Tuning an antibody Fv against a DUF433 protein

The target is a bacterial DUF433 domain-containing protein: MIEWNQFIVIDSDIRGGKPCIKGTRITVYDVLEYMAGGMSEPEILADFPSLKPEHLRAVLAFAAQRERRLVMAMPHETAA

The starting antibody Fv, numbered sequentially along each chain, is: VH: EVQLVQSGAEVKKPGSSVKVSCKASGYTFSDYPISWVRQAPGQGLEWMGEINELEDQTYYAQKFQGRVTITADESTSTAYMELSSLRSEDTAVYYCARFGFRENYADNYWGQGTLVTVSS VL: NFMLTQPHSVSESPGKTVTISCTRSSGSIGYVPVQWYQQRPGSAPTTVIYRNRNRPSGVPDRFSGSIDSSSNSASLTISGLKTEDEADYYCQSSDIDSKSWVFGGGTKLTVL

A model of the two together, with the target as the first chain:
Amino acid sequence: MIEWNQFIVIDSDIRGGKPCIKGTRITVYDVLEYMAGGMSEPEILADFPSLKPEHLRAVLAFAAQRERRLVMAMPHETAA
Amino acid sequence: EVQLVQSGAEVKKPGSSVKVSCKASGYTFSDYPISWVRQAPGQGLEWMGEINELEDQTYYAQKFQGRVTITADESTSTAYMELSSLRSEDTAVYYCARFGFRENYADNYWGQGTLVTVSS
Amino acid sequence: NFMLTQPHSVSESPGKTVTISCTRSSGSIGYVPVQWYQQRPGSAPTTVIYRNRNRPSGVPDRFSGSIDSSSNSASLTISGLKTEDEADYYCQSSDIDSKSWVFGGGTKLTVL
């Protein structure tokens, strides 16, 4: 289990406040788009040599937790 | 469309420095790295280094470490490569290039090249 | 820290097929992707293969890229050779550890 907050920051002055990998301007969404486009971990790390595998896992952990928070915020309805 | 336009040819004396510019247009400048590649007459391609503003990093080939400085000015969308302590062996065409990172890896653009001649 | 070795020159007749090799000195070829560039005399290089085997838009399907793990090499194959294919060809990959690009020495293709 990775603690994404060690690796992901939100700064209103960087990329319009989108979540970024700490110390960079690389957004979580940039990395997710690369993965969705079929890039492997070695391909991503070749394009961004300052990144490590834990950064990519943190991106996935951030996305997974954000989806859970959105689902938990939806109204519940009891059976009628 | 993406264009990379480089500064004009230069003639330099040994021991001096040269600074080549590469003005980018047609895309968000800081979203992609700019690499510098040179080619001496009759020789192959030689990577010199790269500036990647997404990483806030600049990388240099070991051969040029200490002599090359790569910078960028986001406000003018321009990258620069400065090579110091010039020797006659530094006579070459210097290219800037931008390559795609995103899911579309076909996006590869090269500048027109800048001839730098080092002669006494 | 590795080198990419290419033959200095190759030649073949129009309509025939040529293969240009690119041998990696250490580490597995193709794990970090291999690109191929074409450079005609007096021009900047252009990409003909990226990520080992993919063609950019506008590159004819007679250009193909492949990886052979047993010889630790990449290959550029050009079938149906045309006189306009006469050019220098370079392979390239990245060295993640040294954070640098590595080019092969280049291959001059002559179409006779």
């Amino acid at each position: 289990m990775i603690e994404w907050n060690q690796f992901i920051v939100i700064d209103s002055d960087i990329r319009g406040g989108k979540p970024c990998i700490k110390g960079t301007r690389i957004t979580v969404y940039d990395v997710l788009e690369y993965m969705a486009g079929g890039m492997s971990e070695p391909e991503i790390l070749a394009d961004f040599p300052s990144l490590k595998p834990e950064h990519l896992r943190a991106v996935l952990a951030f996305a997974a937790q954000r989806e859970r928070r959105l689902v938990m915020a939806m109204p519940h309805e009891t059976a009628a | 469309e993406v264009q990379l336009v480089q500064s004009g040819a230069e003639v330099k004396k040994p021991g001096s420095s040269v600074k080549v510019s590469c003005k980018a247009s047609g895309y968000t400048f800081s979203d992609y790295p700019i690499s510098w590649v040179r080619q001496a007459p009759g020789q192959g391609l030689e990577w010199m280094g790269e500036i990647n503003e997404l990483e806030d990093q600049t990388y240099y080939a070991q051969k040029f470490q200490g002599r090359v400085t790569i910078t960028a000015d986001e406000s003018t969308s321009t990258a620069y490569m400065e090579l110091s302590s010039l020797r006659s062996e530094d006579t070459a065409v210097y290219y800037c290039a931008r390559f795609g990172f995103r899911e579309n890896y076909a996006d590869n653009y090269w500048g027109q090249g800048t001839l730098v001649t080092v002669s006494s | 820290n590795f080198m990419l070795t290419q033959p200095h020159s190759v030649s073949e007749s129009p309509g025939k097929t040529v293969t240009i090799s690119c041998t990696r000195s250490s580490g597995s070829i193709g794990y970090v992707p291999v690109q191929w560039y074409q450079q005609r005399p007096g021009s900047a290089p252009t990409t003909v293969i990226y990520r080992n085997r993919n063609r950019p838009s506008g590159v004819p399907d007679r250009f193909s890229g492949s990886i052979d793990s047993s010889s630790n090499s990449a290959s550029l194959t050009i079938s149906g050779l045309k006189t306009e294919d006469e050019a220098d060809y370079y392979c390239q990959s990245s060295d993640i550890d040294s954070k640098s690009w590595v080019f092969g020495g280049g291959t001059k293709l002559t179409v006779l």

Every structure and binding outcome here is predicted from a modeled interface, not measured.

What happens when heavy-chain p.Gln57Arg, p.Arg102Met and p.Glu103Arg enter together? The calculation favors the trio, which becomes the best design so far. Heavy-chain Met102 keeps the old arginine's contact with target Tyr34 without placing a positive charge near target Arg15, plausibly relieving repulsion. Heavy-chain Arg57 trades a faint touch on target Ser50 for a hydrogen bond to the target Gly23 backbone, while position 103 stays peripheral. No single mutation can claim the gain.

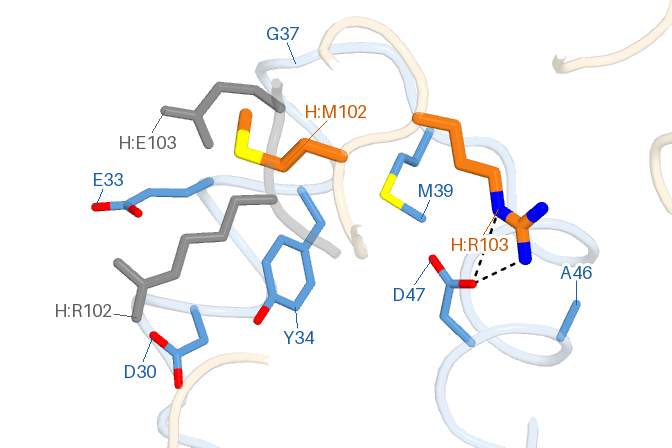
Heavy-chain p.Arg102Met and p.Glu103Arg near target Tyr34, Gly37 and Met39, with old side chains gray, new ones orange and target residues blue. Throughout, dashed lines are the polar contacts of just the one model drawn; some don't hold up in repeat predictions, and the text doesn't count them.

How does this design take heavy-chain p.Asn52Val with light-chain p.Ile96Trp? The pair is strongly disfavored and dropped. Heavy-chain Asn52 hydrogen-bonds to the target Asp47 backbone, which valine's side chain cannot do, and light-chain Ile96 rests against target Leu45. The variant cannot be placed reliably, so the cause remains uncertain.

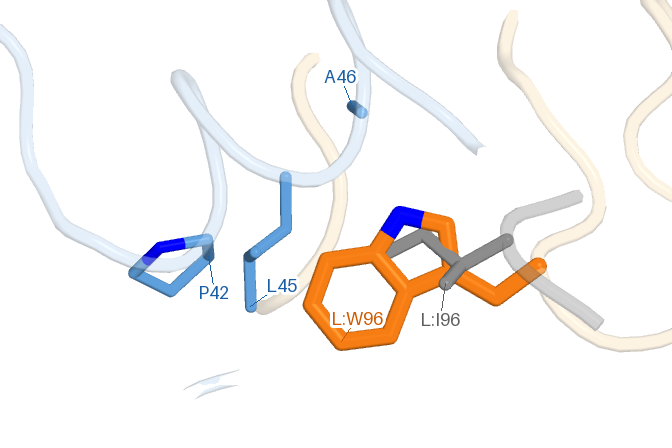
Light-chain p.Ile96Trp beside target Pro42, Leu45 and Ala46.

What does light-chain p.Val32Leu do alone? The calculation is indifferent, and valine stays. The longer leucine reaches target Pro42, Glu43 and Ala46, where valine only grazes Ala46, yet the extra contact brings no clear predicted benefit.

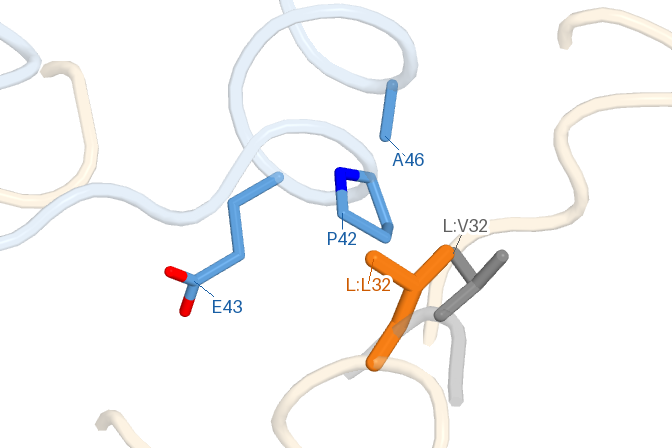
Light-chain p.Val32Leu beside target Pro42, Glu43 and Ala46.

And light-chain p.Ser94Tyr? It is strongly favored and carried forward. Serine hardly reaches target Ala46, whereas tyrosine lies against both Ala46 and Pro49, suggesting that a longer side chain fills spare room near the helix end. Heavy-chain Phe101 also shifts, leaving target Phe48 and meeting target Glu43 and Ala46.

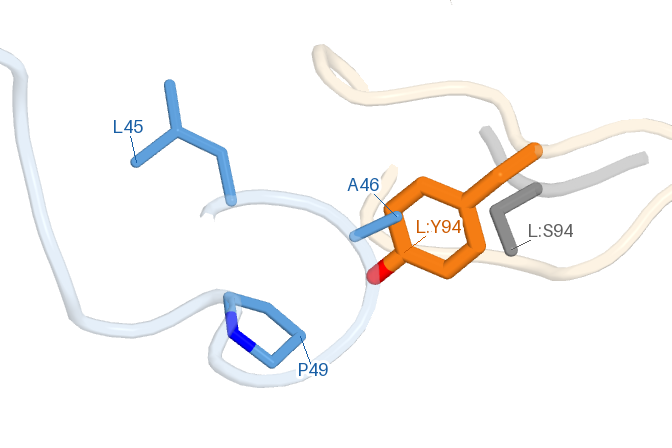
Light-chain p.Ser94Tyr with target Leu45, Ala46 and Pro49.

Where do heavy-chain p.Phe101Met and p.Arg103Asn lead when joined by light-chain p.Ile96Glu? They are heavily disfavored, and none is kept. Heavy-chain Met101 retains the backbone hydrogen bond to target Asp47 but loses the ring's packing against target Ala46 and Asp47. Light-chain Glu96 loosens the contact with target Pro42 and brings negative charge toward an acidic helix. Either could hurt; heavy-chain position 103 has no consistent contact before or after.

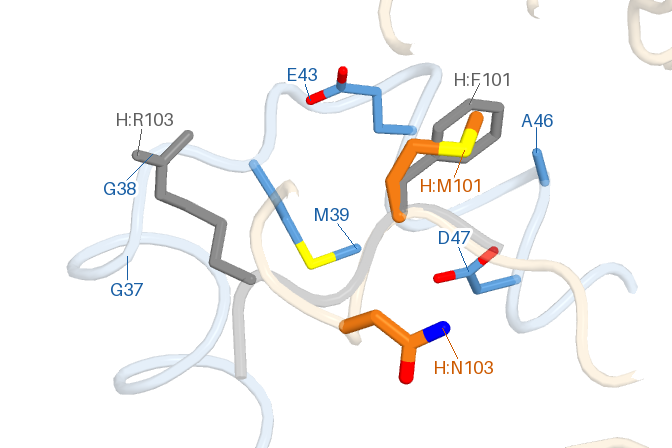
Heavy-chain p.Phe101Met and p.Arg103Asn with target Met39, Glu43, Ala46 and Asp47.

What comes of heavy-chain p.Leu54Met and p.Glu55Tyr plus light-chain p.Tyr94Thr? This set is disfavored by a wide margin and discarded. With no dependable model of the complex, only the old contacts offer clues. Heavy-chain Leu54 sits against target Arg25 and Phe48, heavy-chain Glu55 hydrogen-bonds to target Ser50, and light-chain Tyr94 covers target Ala46 and Pro49, so several footholds may be disturbed at once.

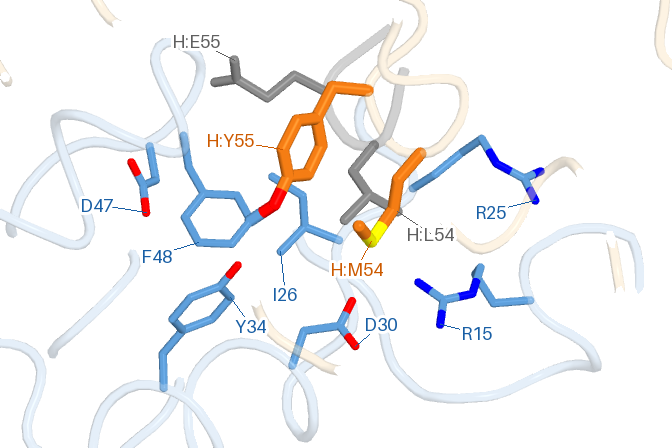
Heavy-chain p.Leu54Met and p.Glu55Tyr near target Arg25, Ile26 and Phe48.

How does light-chain p.Val32Leu fare alongside heavy-chain p.Glu53Leu? Favored by the calculation, the pair gives the best design so far. Light-chain Leu32 extends valine's contact with target Pro42 to Glu43 and Ala46, and light-chain Ile96 moves onto target Leu45 and Ala46. Heavy-chain position 53 only brushes target Arg25 with either side chain. Since light-chain Leu32 makes no difference in round three, the gain may reflect the heavy-chain mutation, the presence of light-chain Tyr94, or the combination.

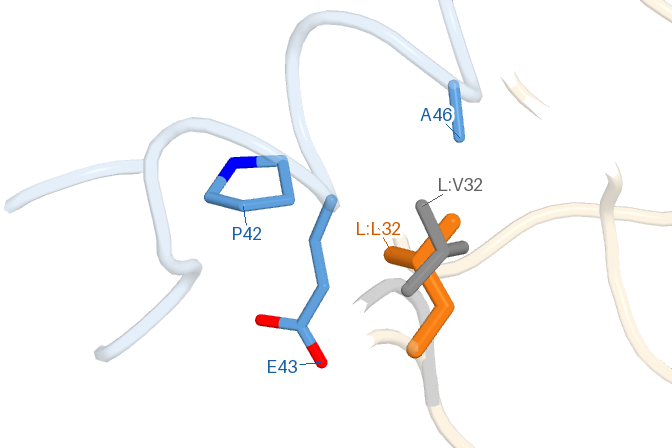
Light-chain p.Val32Leu against target Pro42, Glu43 and Ala46.

What if heavy-chain p.Leu54Thr and p.Phe101Gly shrink two side chains? The calculation strongly disfavors this, so both originals stay. Heavy-chain Thr54 still meets target Phe48 but loses the packing and backbone hydrogen bond with target Arg25. Glycine gives up nearly all of phenylalanine's contact with target Glu43, Ala46 and Asp47. Both losses plausibly contribute.

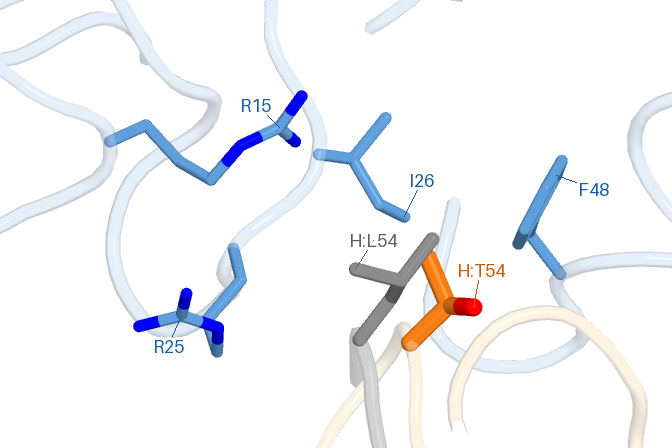
Heavy-chain p.Leu54Thr among target Arg15, Arg25, Ile26 and Phe48.

What is the effect of heavy-chain p.Tyr59Gly? It is disfavored and set aside. Tyrosine leans on target Pro49 and hydrogen-bonds to the target Ser50 backbone; glycine does neither. Heavy-chain Arg57 moves against that proline but apparently cannot replace the ring and its hydroxyl.

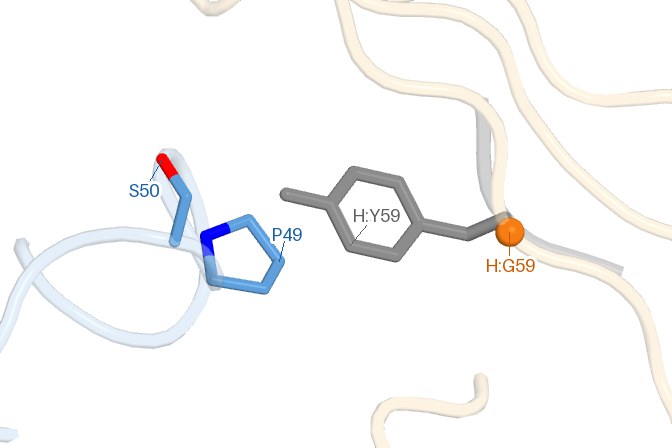
Heavy-chain p.Tyr59Gly beside target Pro49 and Ser50.

How do heavy-chain p.Leu54Ile and p.Glu55Trp compare with the best design so far? They are sharply disfavored and left behind. The variant has no trustworthy placement, so its contacts are unknown. Tryptophan lacks the carboxylate that engages target Ser50, and isoleucine's branching near the main chain might disturb backbone pairing with target Arg25.

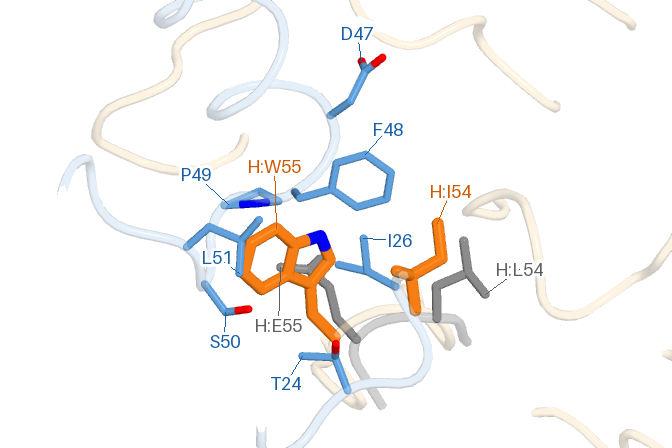
Heavy-chain p.Leu54Ile and p.Glu55Trp, overlaid on the earlier design's pose, near target Ile26, Phe48 and Ser50.

What follows from light-chain p.Leu32Val with p.Ile96Tyr? The calculation has no real preference, and the design stays unchanged. Valine surrenders most of leucine's contact with the target helix. Tyrosine keeps isoleucine's contacts with target Leu45 and Ala46 while adding packing against target Pro42 and a hydrogen bond to its backbone. The effects may cancel, or both may be small.

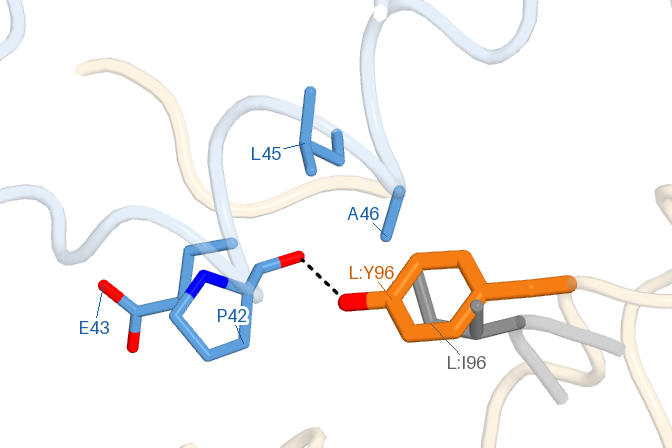
Light-chain p.Ile96Tyr with target Pro42, Glu43, Leu45 and Ala46.

What about restoring glutamine with heavy-chain p.Arg57Gln? It is neither favored nor disfavored, so arginine remains. Both residues merely skim target Ser50 here, which suggests that the first round's gain owes more to heavy-chain positions 102 or 103.

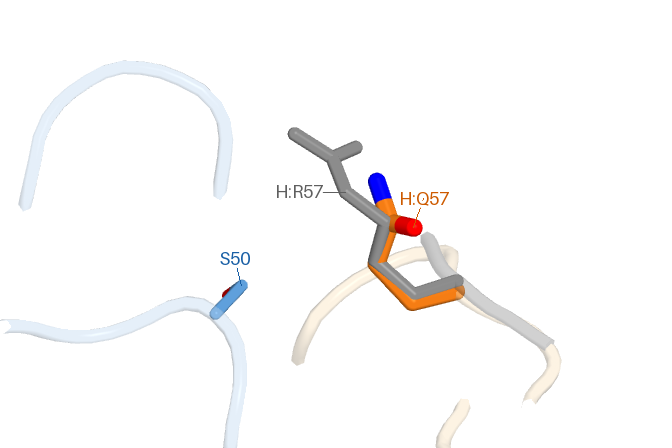
Heavy-chain p.Arg57Gln next to target Ser50.

How are heavy-chain p.Leu54Arg and p.Phe101Ile received together with light-chain p.Tyr94Arg? The combination is strongly disfavored and not adopted. Heavy-chain Arg54 gains a salt bridge with target Asp30 and backbone pairing with target Ile26, and light-chain Arg94 hydrogen-bonds to the target Ala46 backbone. However, heavy-chain Arg54 approaches the positive target Arg15, while heavy-chain Ile101 loses target Ala46 and the hydrogen bond to target Asp47. These costs may outweigh the new bonds.

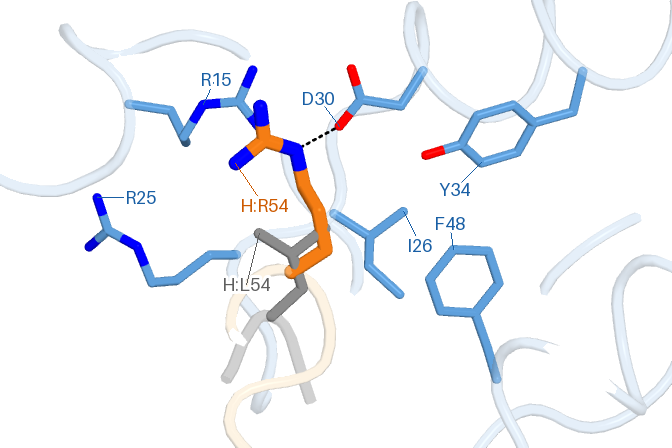
Heavy-chain p.Leu54Arg among target Arg15, Arg25, Ile26 and Asp30.

What do heavy-chain p.Glu55Asp and p.Phe101Met do with light-chain p.Leu32Ile? The calculation disfavors them heavily, and they are dropped. Aspartate preserves glutamate's hydrogen bonds to target Ser50, but heavy-chain Met101 retains only its backbone bond to target Asp47, and light-chain Ile32 loses target Glu43 and Ala46. Thinner packing along the helix is a likely explanation, though no mutation is isolated.

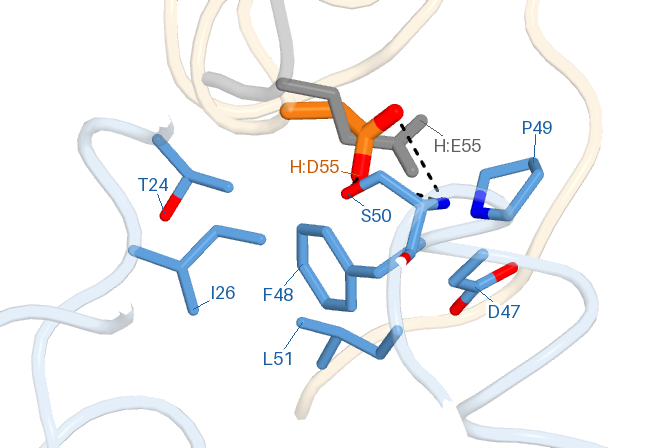
Heavy-chain p.Glu55Asp near target Phe48, Pro49 and Ser50.

Where does heavy-chain p.Arg103Ala land with light-chain p.Leu32Trp and p.Tyr94Val? The set is greatly disfavored and goes no further. Alanine adds target Tyr34 and Met39 to arginine's contact with Gly37, and valine still meets target Ala46. But light-chain Trp32 keeps only target Pro42, and the unmutated heavy-chain Phe101 loses target Glu43, Ala46 and its hydrogen bond to Asp47. The mutations may unsettle how the helix sits between the chains.

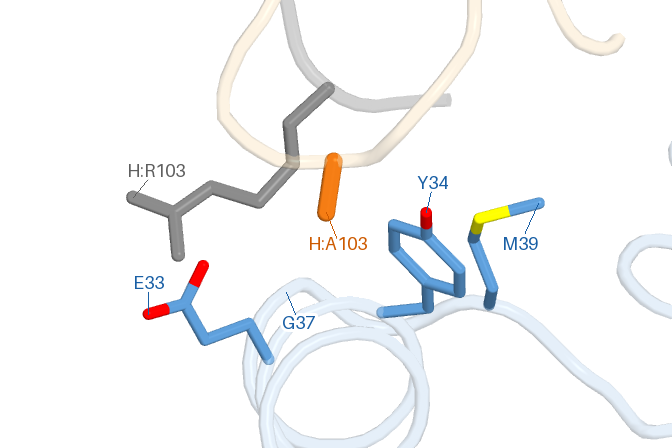
Heavy-chain p.Arg103Ala with target Glu33, Tyr34, Gly37 and Met39.

How do light-chain p.Arg51Lys and p.Tyr94Lys perform? The calculation rates them about level with the best design so far, which stands. Light-chain Lys51 preserves the salt bridge to target Glu43. Light-chain Lys94 rests against target Ala46, as tyrosine does, and hydrogen-bonds to its backbone, so reach may matter more here than an aromatic ring.

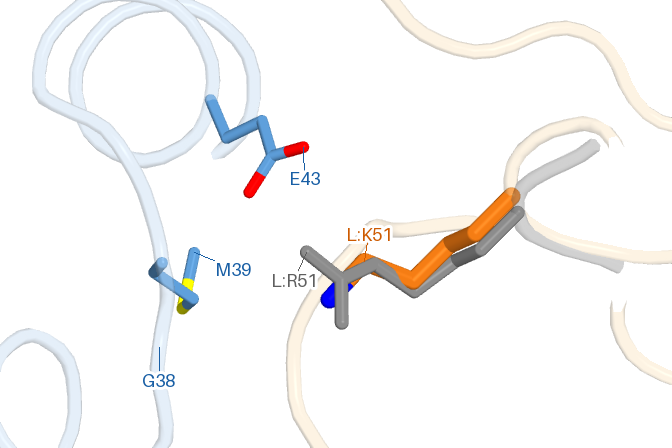
Light-chain p.Arg51Lys near target Gly38, Met39 and Glu43.

The overall best is the design from round seven, strongly favored over the start. It carries heavy-chain p.Glu53Leu, p.Gln57Arg, p.Arg102Met and p.Glu103Arg with light-chain p.Val32Leu and p.Ser94Tyr.

Its sequence is: VH: EVQLVQSGAEVKKPGSSVKVSCKASGYTFSDYPISWVRQAPGQGLEWMGEINLLEDRTYYAQKFQGRVTITADESTSTAYMELSSLRSEDTAVYYCARFGFMRNYADNYWGQGTLVTVSS VL: NFMLTQPHSVSESPGKTVTISCTRSSGSIGYLPVQWYQQRPGSAPTTVIYRNRNRPSGVPDRFSGSIDSSSNSASLTISGLKTEDEADYYCQSYDIDSKSWVFGGGTKLTVL

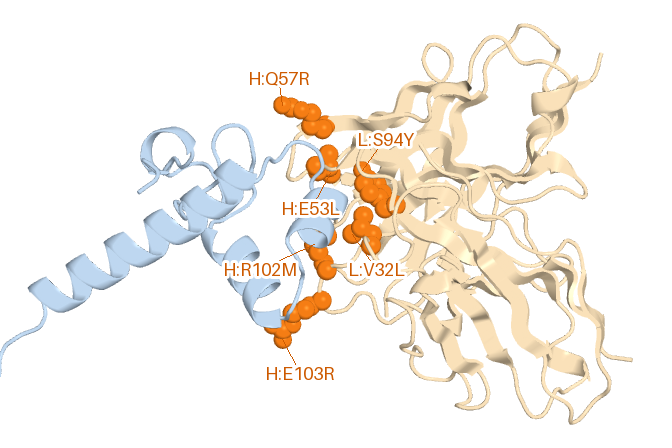
The final complex, with the target pale blue, the binder pale orange and side chains that differ from the start as orange spheres.

The predictions favor a binder that covers the target helix from Pro42 to Asp47 with largely nonpolar surfaces: heavy-chain Phe101, light-chain Leu32 and Ile96, and a long side chain such as tyrosine or lysine at light-chain position 94. A positive residue at light-chain position 51 pairs with target Glu43, while uncharged heavy-chain Met102 lies against target Tyr34 and Phe48. Heavy-chain Asn52 hydrogen-bonds to the target Asp47 backbone. Along the target's loops, the preferred arrangement has heavy-chain Leu54 against target Arg25 and Phe48, the carboxylate of heavy-chain Glu55 at target Ser50, and the ring of heavy-chain Tyr59 over target Pro49.

The predictions discourage removing that ring. They also argue against replacing heavy-chain Leu54, Glu55 or Phe101 and against placing positive charge near target Arg15, although this evidence comes from combined mutations. Extra contacts alone do not ensure better predicted binding, especially when existing helix packing is lost.